The surface this binder covers has two parts: an acidic run of loop and helix near the target's N-terminus, and a neighboring patch formed by a strand and the C-terminal helix. The target is a putative endonuclease from Gammaproteobacteria with a SegE-like GIY-YIG domain, and the binder is a helical miniprotein of 67 residues.

Target sequence: MEAWQYNEDWSEEELTNGSYVGFVYLFQFEDNTSYIGSKQMYKRVKDIKKLKDSSIENGWREYSSSSKIVNSKIQEGLNYTRTILWAFPTMKETLFVETALIINEGLKTGNLNLAVMHKARLPSGKDAVRIRGILQSLYEILN

Starting binder: MSLRPPSDREEREAQFRLYVAYRARRKGYSVDDISPRRLRRLRYIFEDAYGTPEGWDRFIRRYEREQ

Backbone model:
């Protein structure tokens, strides 16, 4: 299993510093296919306010994907990278951002995402401004 | 030059500058070389992690331990 890569703004130290509960990621394969996903970092912890010293990691270090196509390509031995793009203090925001990235990337040639299945309320107020800014940064990184 | 006490905004900006300097030192680059786009990304990261009193206290304890 290839180790997680990070864009220049992130690292394992930053990811695990007690500020985040979920992240969005990108898989890129040598055949020019790609996949957007997300992962909850701690079992039963969907909001950073509930994170405790006793919280248990949710297998994210070795996690590949829920996608059968992604897992099939890994099992076939294709070269790939997996990159953590951004992390969030709530799973609500993590899933919302994942959804937005899948919509933006899923219309590009080679994207392996097949559907957007998440139902979410839109962020509002200060949260909307913040999430919009994060999304603009992510769109710049992905284009 | 302001003769008034620092506002909450001015204090938050000082905190952000310290955070950026810390990140630059740990990653081995100069603060002066940080692009405007990267600085914007660091601000969002800073606000999510350290933009509250509790978050900032956590950062400062780590920062001081590492000095």
């Amino acid at each position: 299993m290839e180790a997680w890569q990070y864009n220049e703004d992130w690292s394992e130290e930053e990811l695990t510093n007690g500020s985040y509960v979920g992240f969005v990621y990108l898989f890129q394969f040598e055949d020019n296919t790609s996949y957007i996903g997300s992962k909850q970092m701690y079992k039963r912890v969907k909001d950073i306010k509930k994170l405790k010293d006793s919280s248990i990691e949710n297998g994210w270090r070795e996690y590949s994907s829920s996608s059968k196509i992604v897992n099939s390509k890994i099992q076939e031995g294709l070269n790939y990278t997996r990159t953590i793009l951004w992390a969030f203090p709530t799973m609500k925001e993590t899933l919302f951002v994942e959804t937005a990235l899948i919509i933006n990337e899923g219309l590009k040639t080679g994207n392996l995402n097949l559907a957007v299945m998440h139902k979410a309320r839109l962020p509002s107020g200060k949260d909307a401004v913040r999430i919009r800014g994060i999304l603009q940064s992510l769109y710049e990184i992905l284009n | 030059m302001s003769l008034r006490p620092p506002s909450d905004r001015e204090e938050r900006e000082a905190q952000f500058r310290l955070y950026v300097a810390y990140r630059a030192r740990r990653k081995g680059y100069s603060v002066d070389d940080i692009s405007p786009r990267r600085l914007r990304r660091l601000r969002y990261i800073f606000e999510d992690a350290y933009g509250t009193p509790e978050g900032w206290d956590r950062f400062i304890r780590r920062y001081e331990r590492e000095q």

Every structure here is computed, and every effect on binding is a prediction, not a measurement.

At the start, the binder's first helix reaches target residues D9, W10, E13 and E14. Its second helix runs from target E8 and D9 across W86 to R130 and E140, and its third touches target S19. Each candidate makes one replacement in the best design so far, the incumbent, and is judged against it.

How does the predicted effect of R38->Y classify: enhancing, neutral or detrimental? Strongly detrimental. Binder R38, in the second helix, forms salt bridges with target E8 and D9 and hydrogen-bonds to the E8 backbone. With tyrosine there, the model cannot place the binder reliably. The starting design may depend on that charge pairing, though there is no trustworthy structure to confirm it.

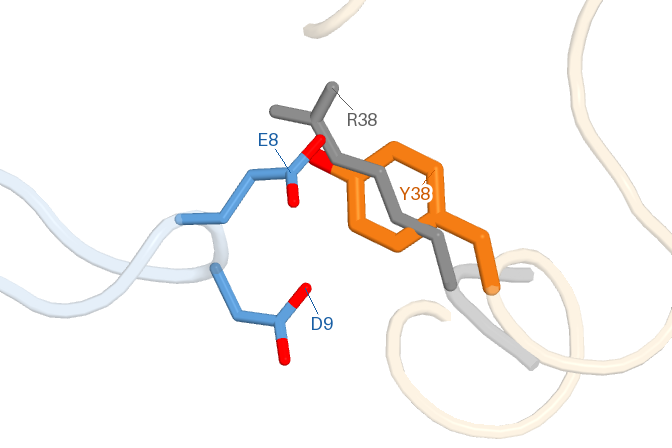
R38->Y near target E8 and D9, with the old side chain in gray, the new one in orange and target residues in blue. These views use one predicted model apiece and draw its polar contacts as dashes; the description keeps to bonds found in a majority of the models.

What is the expected affinity change for R58->L? A decrease. Binder R58, in the third helix, hydrogen-bonds to target S19, which a leucine side chain cannot do. The candidate has no dependable docked structure, so that bond is only a possible explanation. The starting design remains the incumbent.

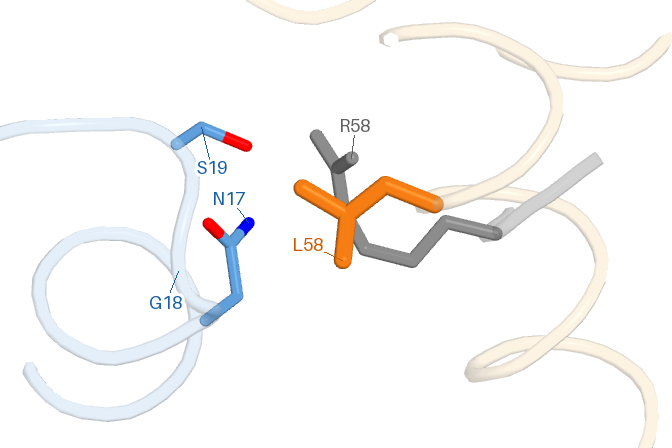
R58->L beside target N17, G18 and S19.

Suppose someone swaps in R62->W. Would that be an upgrade for binding? Yes, a large predicted upgrade. Binder R62, also in the third helix, only grazes target N17, whereas tryptophan rests against both E13 and N17. Its broad ring probably covers surface that the flexible arginine leaves unused. The interface shifts too: binder R58 loses its bond to S19, and binder D48 now sits near target E93. This candidate becomes the incumbent.

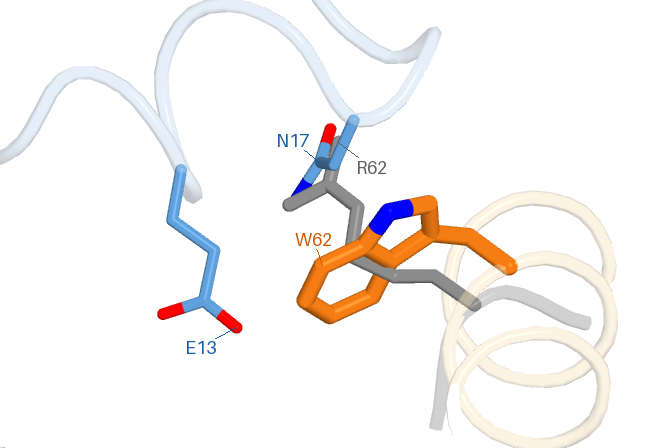
R62->W with target E13 and N17, the old binder superimposed on the new pose.

Is D48->S predicted to be enhancing, neutral or detrimental? Enhancing. Binder D48, in the second helix, has a salt bridge with target R130 and touches P89 and I134, but it also holds a negative charge close to target E93. Serine keeps a hydrogen bond to R130 without that repulsion, and binder Y44 settles against R130 and I134. Removing the charge conflict seems to be worth more than the salt bridge. The new incumbent carries W62 and S48.

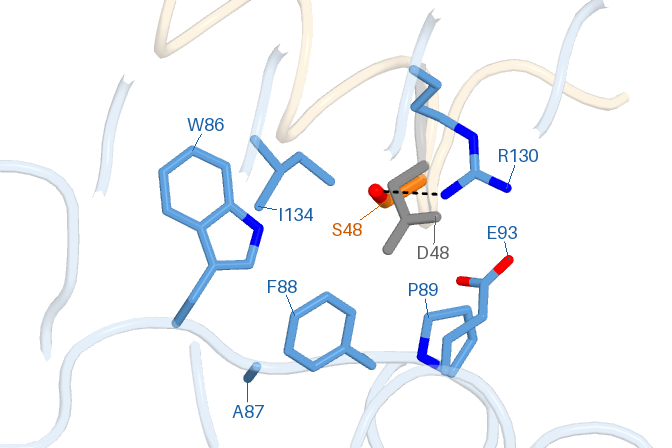
D48->S among target residues including P89, E93, R130 and I134.

What change in affinity should we expect from Y50->Q? A large predicted decrease. Binder Y50, at the end of the second helix, hydrogen-bonds to target E14, N17 and Y20 while lying against S19 and Y20. Glutamine bonds to S19 and Y20, but gives up the ring's packing and the links to E14 and N17. Polarity alone appears insufficient here, and the tyrosine stays.

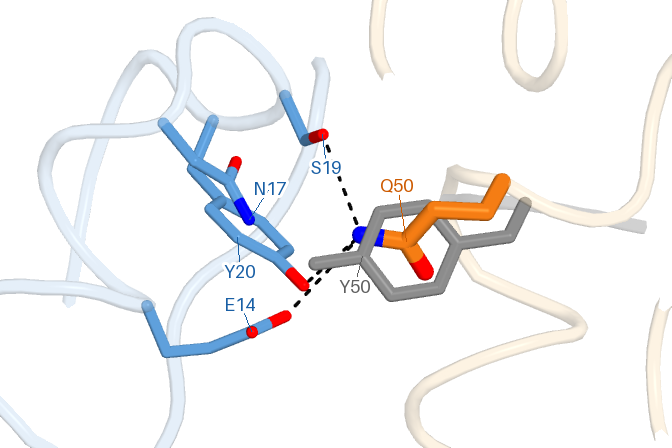
Y50->Q with target E14, N17, S19 and Y20.

Would swapping R38->Y into the present incumbent upgrade binding? No, the prediction is more of a wash. In this design, binder R38 has only its salt bridge with target E8. Tyrosine instead bonds to the E8 backbone and leans on D9, while binder R41 picks up a salt bridge with target E140. The same replacement was very costly earlier, so an interface with W62 and S48 may rely less on this arginine. The incumbent is unchanged.

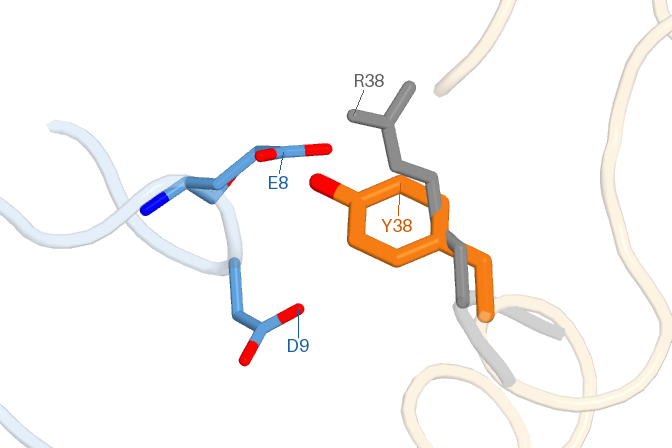
R38->Y next to target E8 and D9.

Where does Y50->K fall in the model: enhancing, neutral or detrimental? Neutral. Like glutamine, lysine loses the tyrosine's packing and its bond to target N17, and hydrogen-bonds to S19 and Y20. Unlike glutamine, it forms a salt bridge with target E14, which plausibly makes up for the missing ring. Binder Y22 also gains a hydrogen bond to target E13. With no net advantage, Y50 is kept.

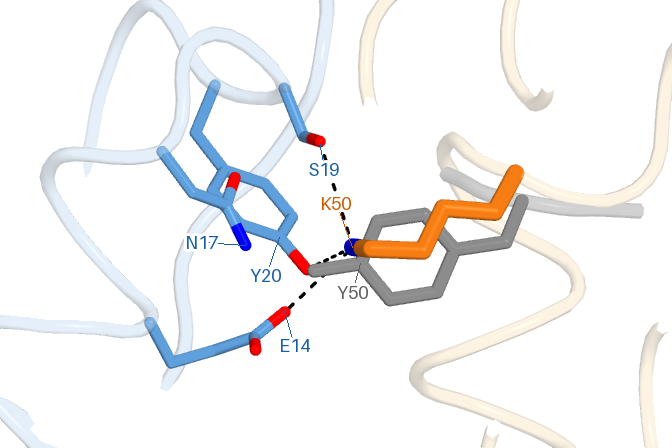
Y50->K with target E14, N17, S19 and Y20.

What is the expected affinity change for R58->W? A large decrease. Binder R58 now lies against target I48, and tryptophan in its place leaves the docking uncertain. The rigid ring may not fit where a slender, flexible side chain does, but the contacts cannot establish that.

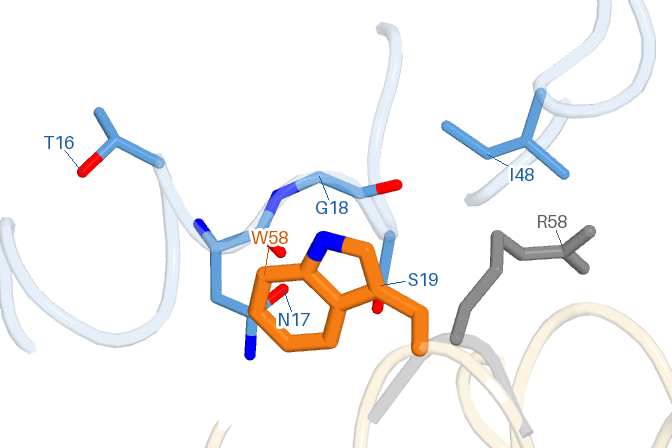
R58->W near target N17, S19 and I48, the variant superimposed on the earlier design's pose.

Suppose the replacement is Y50->E. Is that an upgrade? No, a severe predicted downgrade. The tyrosine's contacts with target E14, N17, S19 and Y20 give way to a complex the model cannot settle. Glutamate would remove the ring and put negative charge beside E14, a likely repulsion that fits with lysine being tolerated here.

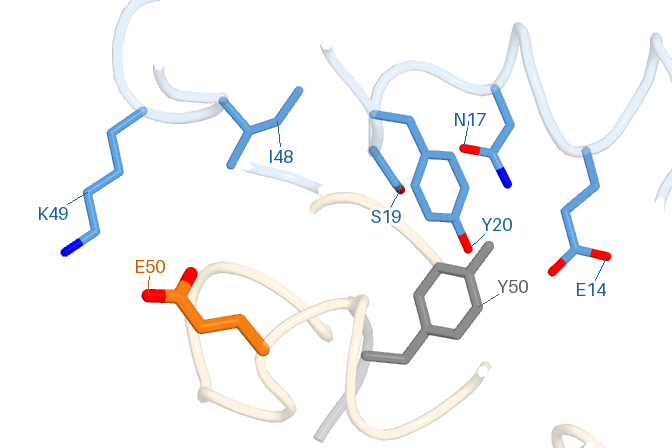
Y50->E near target E14, N17, S19 and Y20, the variant superimposed on the earlier design's pose.

How would you classify the modeled effect of P6->S? Enhancing. Binder position 6 is in the loop before the first helix, and neither proline nor serine stays in contact with the target. Elsewhere, binder Y22 gains a hydrogen bond to target E13 and binder R23 loses a salt bridge with target E14. Both shifts also accompanied the neutral Y50->K, so they do not really explain the gain. S6 joins S48 and W62 in the incumbent.

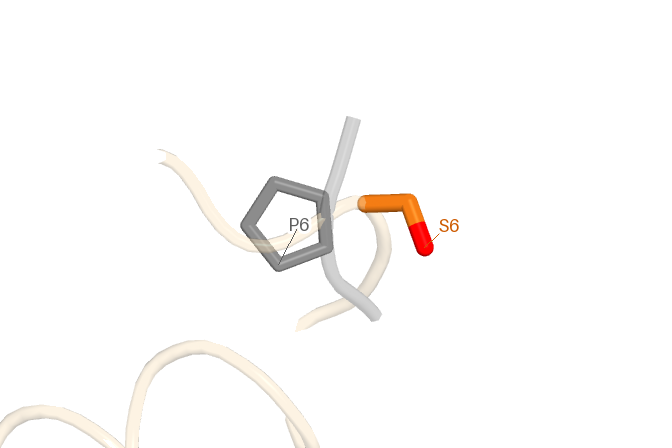
P6->S, with no target residue close enough to draw.

What is R58->G expected to do to affinity? Lower it sharply. Glycine loses the arginine's contact with target I48 and makes no lasting contact of its own, although binder Y44 now touches target W86. Glycine also tends to destabilize helices, so the cost could come from the fold as well as the interface.

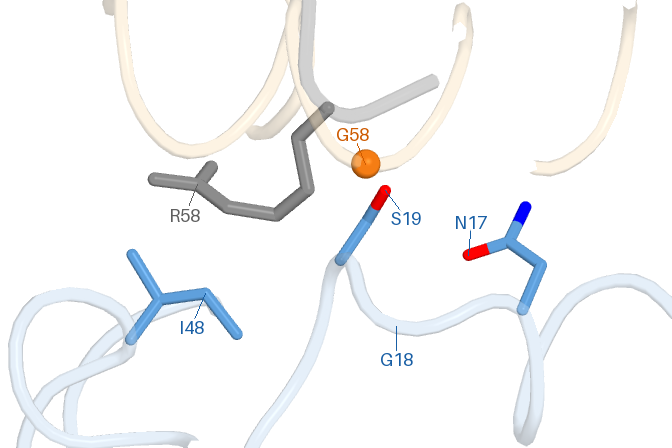
R58->G near target N17, G18, S19 and I48.

If someone swaps in R37->K, is binding upgraded? No, it is predicted to stay about the same. Binder R37, early in the second helix, forms a salt bridge with target E140, and lysine does so too. Either positive side chain appears to serve, and the incumbent keeps its arginine.

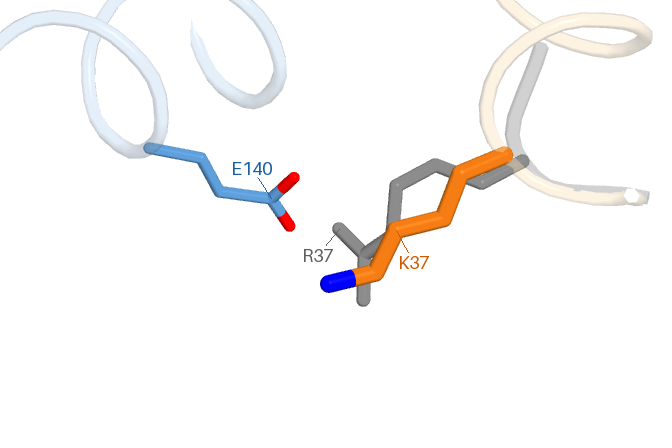
R37->K opposite target E140.

Enhancing, neutral or detrimental: what is the prediction for W62->R? Strongly detrimental. Arginine still touches target N17 but loses the tryptophan's packing against E13. Binder Y22 also loses its bond to E13, and binder Y50 no longer rests on target Y20. This reversal supports the earlier result and suggests that the tryptophan steadies neighboring contacts as well as making its own.

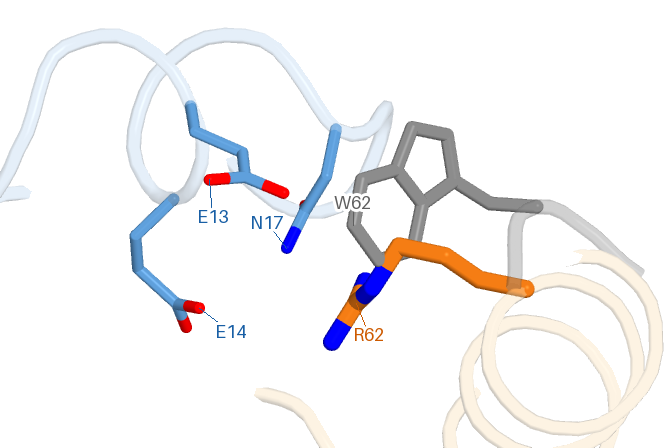
W62->R with target E13, E14 and N17.

What affinity change is expected for I45->E? A large decrease. Binder I45, in the middle of the second helix, nestles against target W10 and W86. With glutamate, no credible binding arrangement emerges. Burying a charge against these aromatic rings, close to acidic target D9, is probably too expensive.

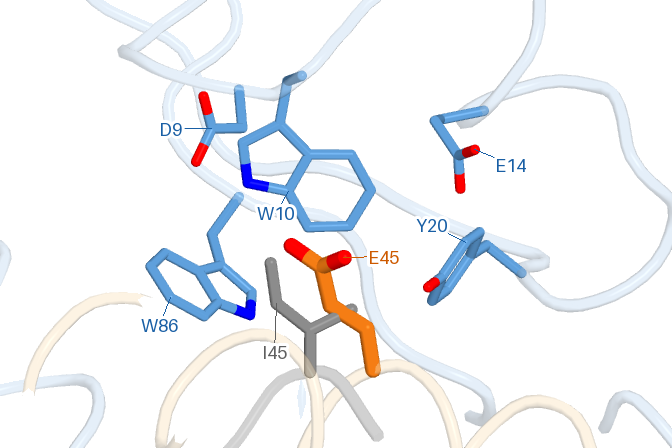
I45->E near target D9, W10, E14, Y20 and W86.

Would swapping in R9->P be an upgrade for binding? No, the model predicts a major downgrade. Binder R9, in the first helix, has no persistent contact with the target, yet proline leaves the binder without a well-defined placement. Proline lacks the backbone NH used in helical hydrogen bonding, so distortion of the helix is a reasonable guess.

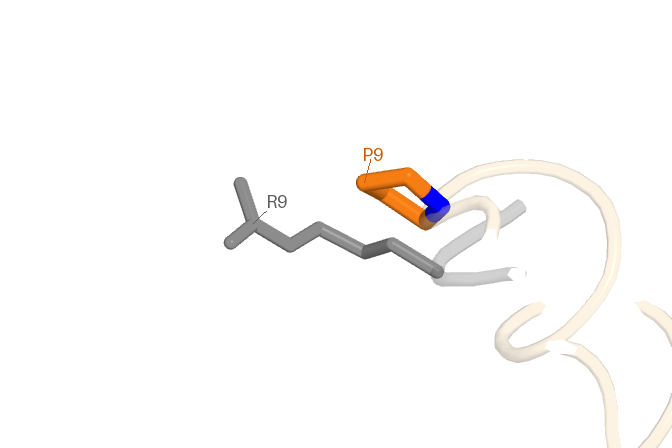
R9->P, the variant superimposed on the earlier design's pose, with no target residue close enough to draw.

On the present incumbent, does R58->L classify as enhancing, neutral or detrimental? Strongly detrimental, in the prediction. Binder R58 lies against target I48, which might seem a natural partner for leucine, but the docking again becomes unreliable. Since leucine, tryptophan and glycine all fare poorly, arginine's length or charge may matter in ways its modest contact does not reveal.

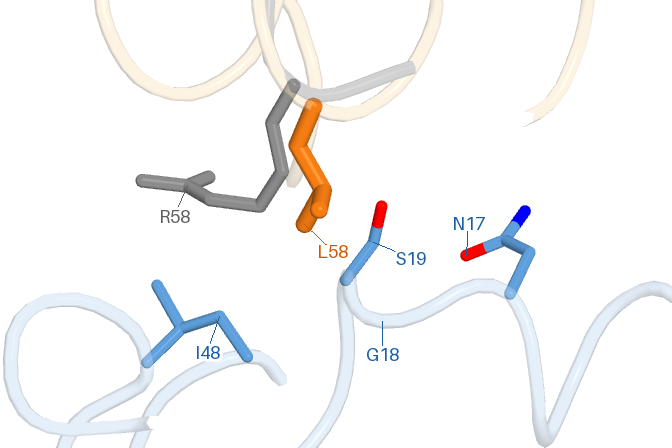
R58->L near target N17, G18, S19 and I48, the variant superimposed on the earlier design's pose.

What is the expected affinity change for W62->H? A large decrease. Histidine keeps the contact with target N17 but loses the one with E13. As with arginine, binder Y22 lets go of E13 and binder Y50 stops packing against target Y20. A small ring apparently cannot cover the surface that tryptophan does.

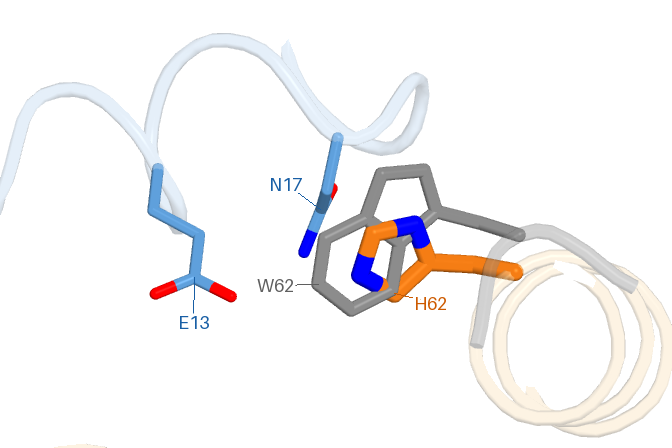
W62->H with target E13 and N17.

The best design overall carries P6->S, D48->S and R62->W. It is predicted to bind far better than the starting design, and its interface is modeled with confidence.

Final binder: MSLRPSSDREEREAQFRLYVAYRARRKGYSVDDISPRRLRRLRYIFESAYGTPEGWDRFIRWYEREQ

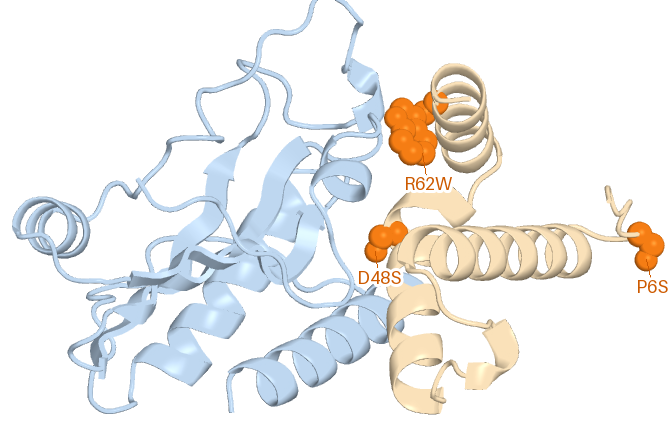
The final complex, with the target in pale blue, the binder in pale orange and side chains that differ from the start as orange spheres.

The predictions favor a binder that combines close packing with charges suited to an acidic surface. They want tryptophan at binder position 62, spanning target E13 and N17, and a nonpolar side chain such as isoleucine at 45, against target W10 and W86. Position 50 does best when it engages target E14, either as a tyrosine that also packs against S19 and Y20 or as a lysine with a salt bridge. At 48, a small neutral serine is preferred to aspartate between target R130 and E93. Arginine is favored at 58 and serine over proline at 6, for reasons the contacts leave unclear.

Around these, binder R37 can be arginine or lysine opposite target E140, and position 38 accepts tyrosine only in the improved interface. Binder Y19, Y22, R23, R26, R41 and Y44 also contribute contacts, but none was varied. The models advise against negative charge at 45, 48 or 50, glutamine at 50, arginine or histidine at 62, leucine, tryptophan or glycine at 58, and proline at position 9 of the first helix.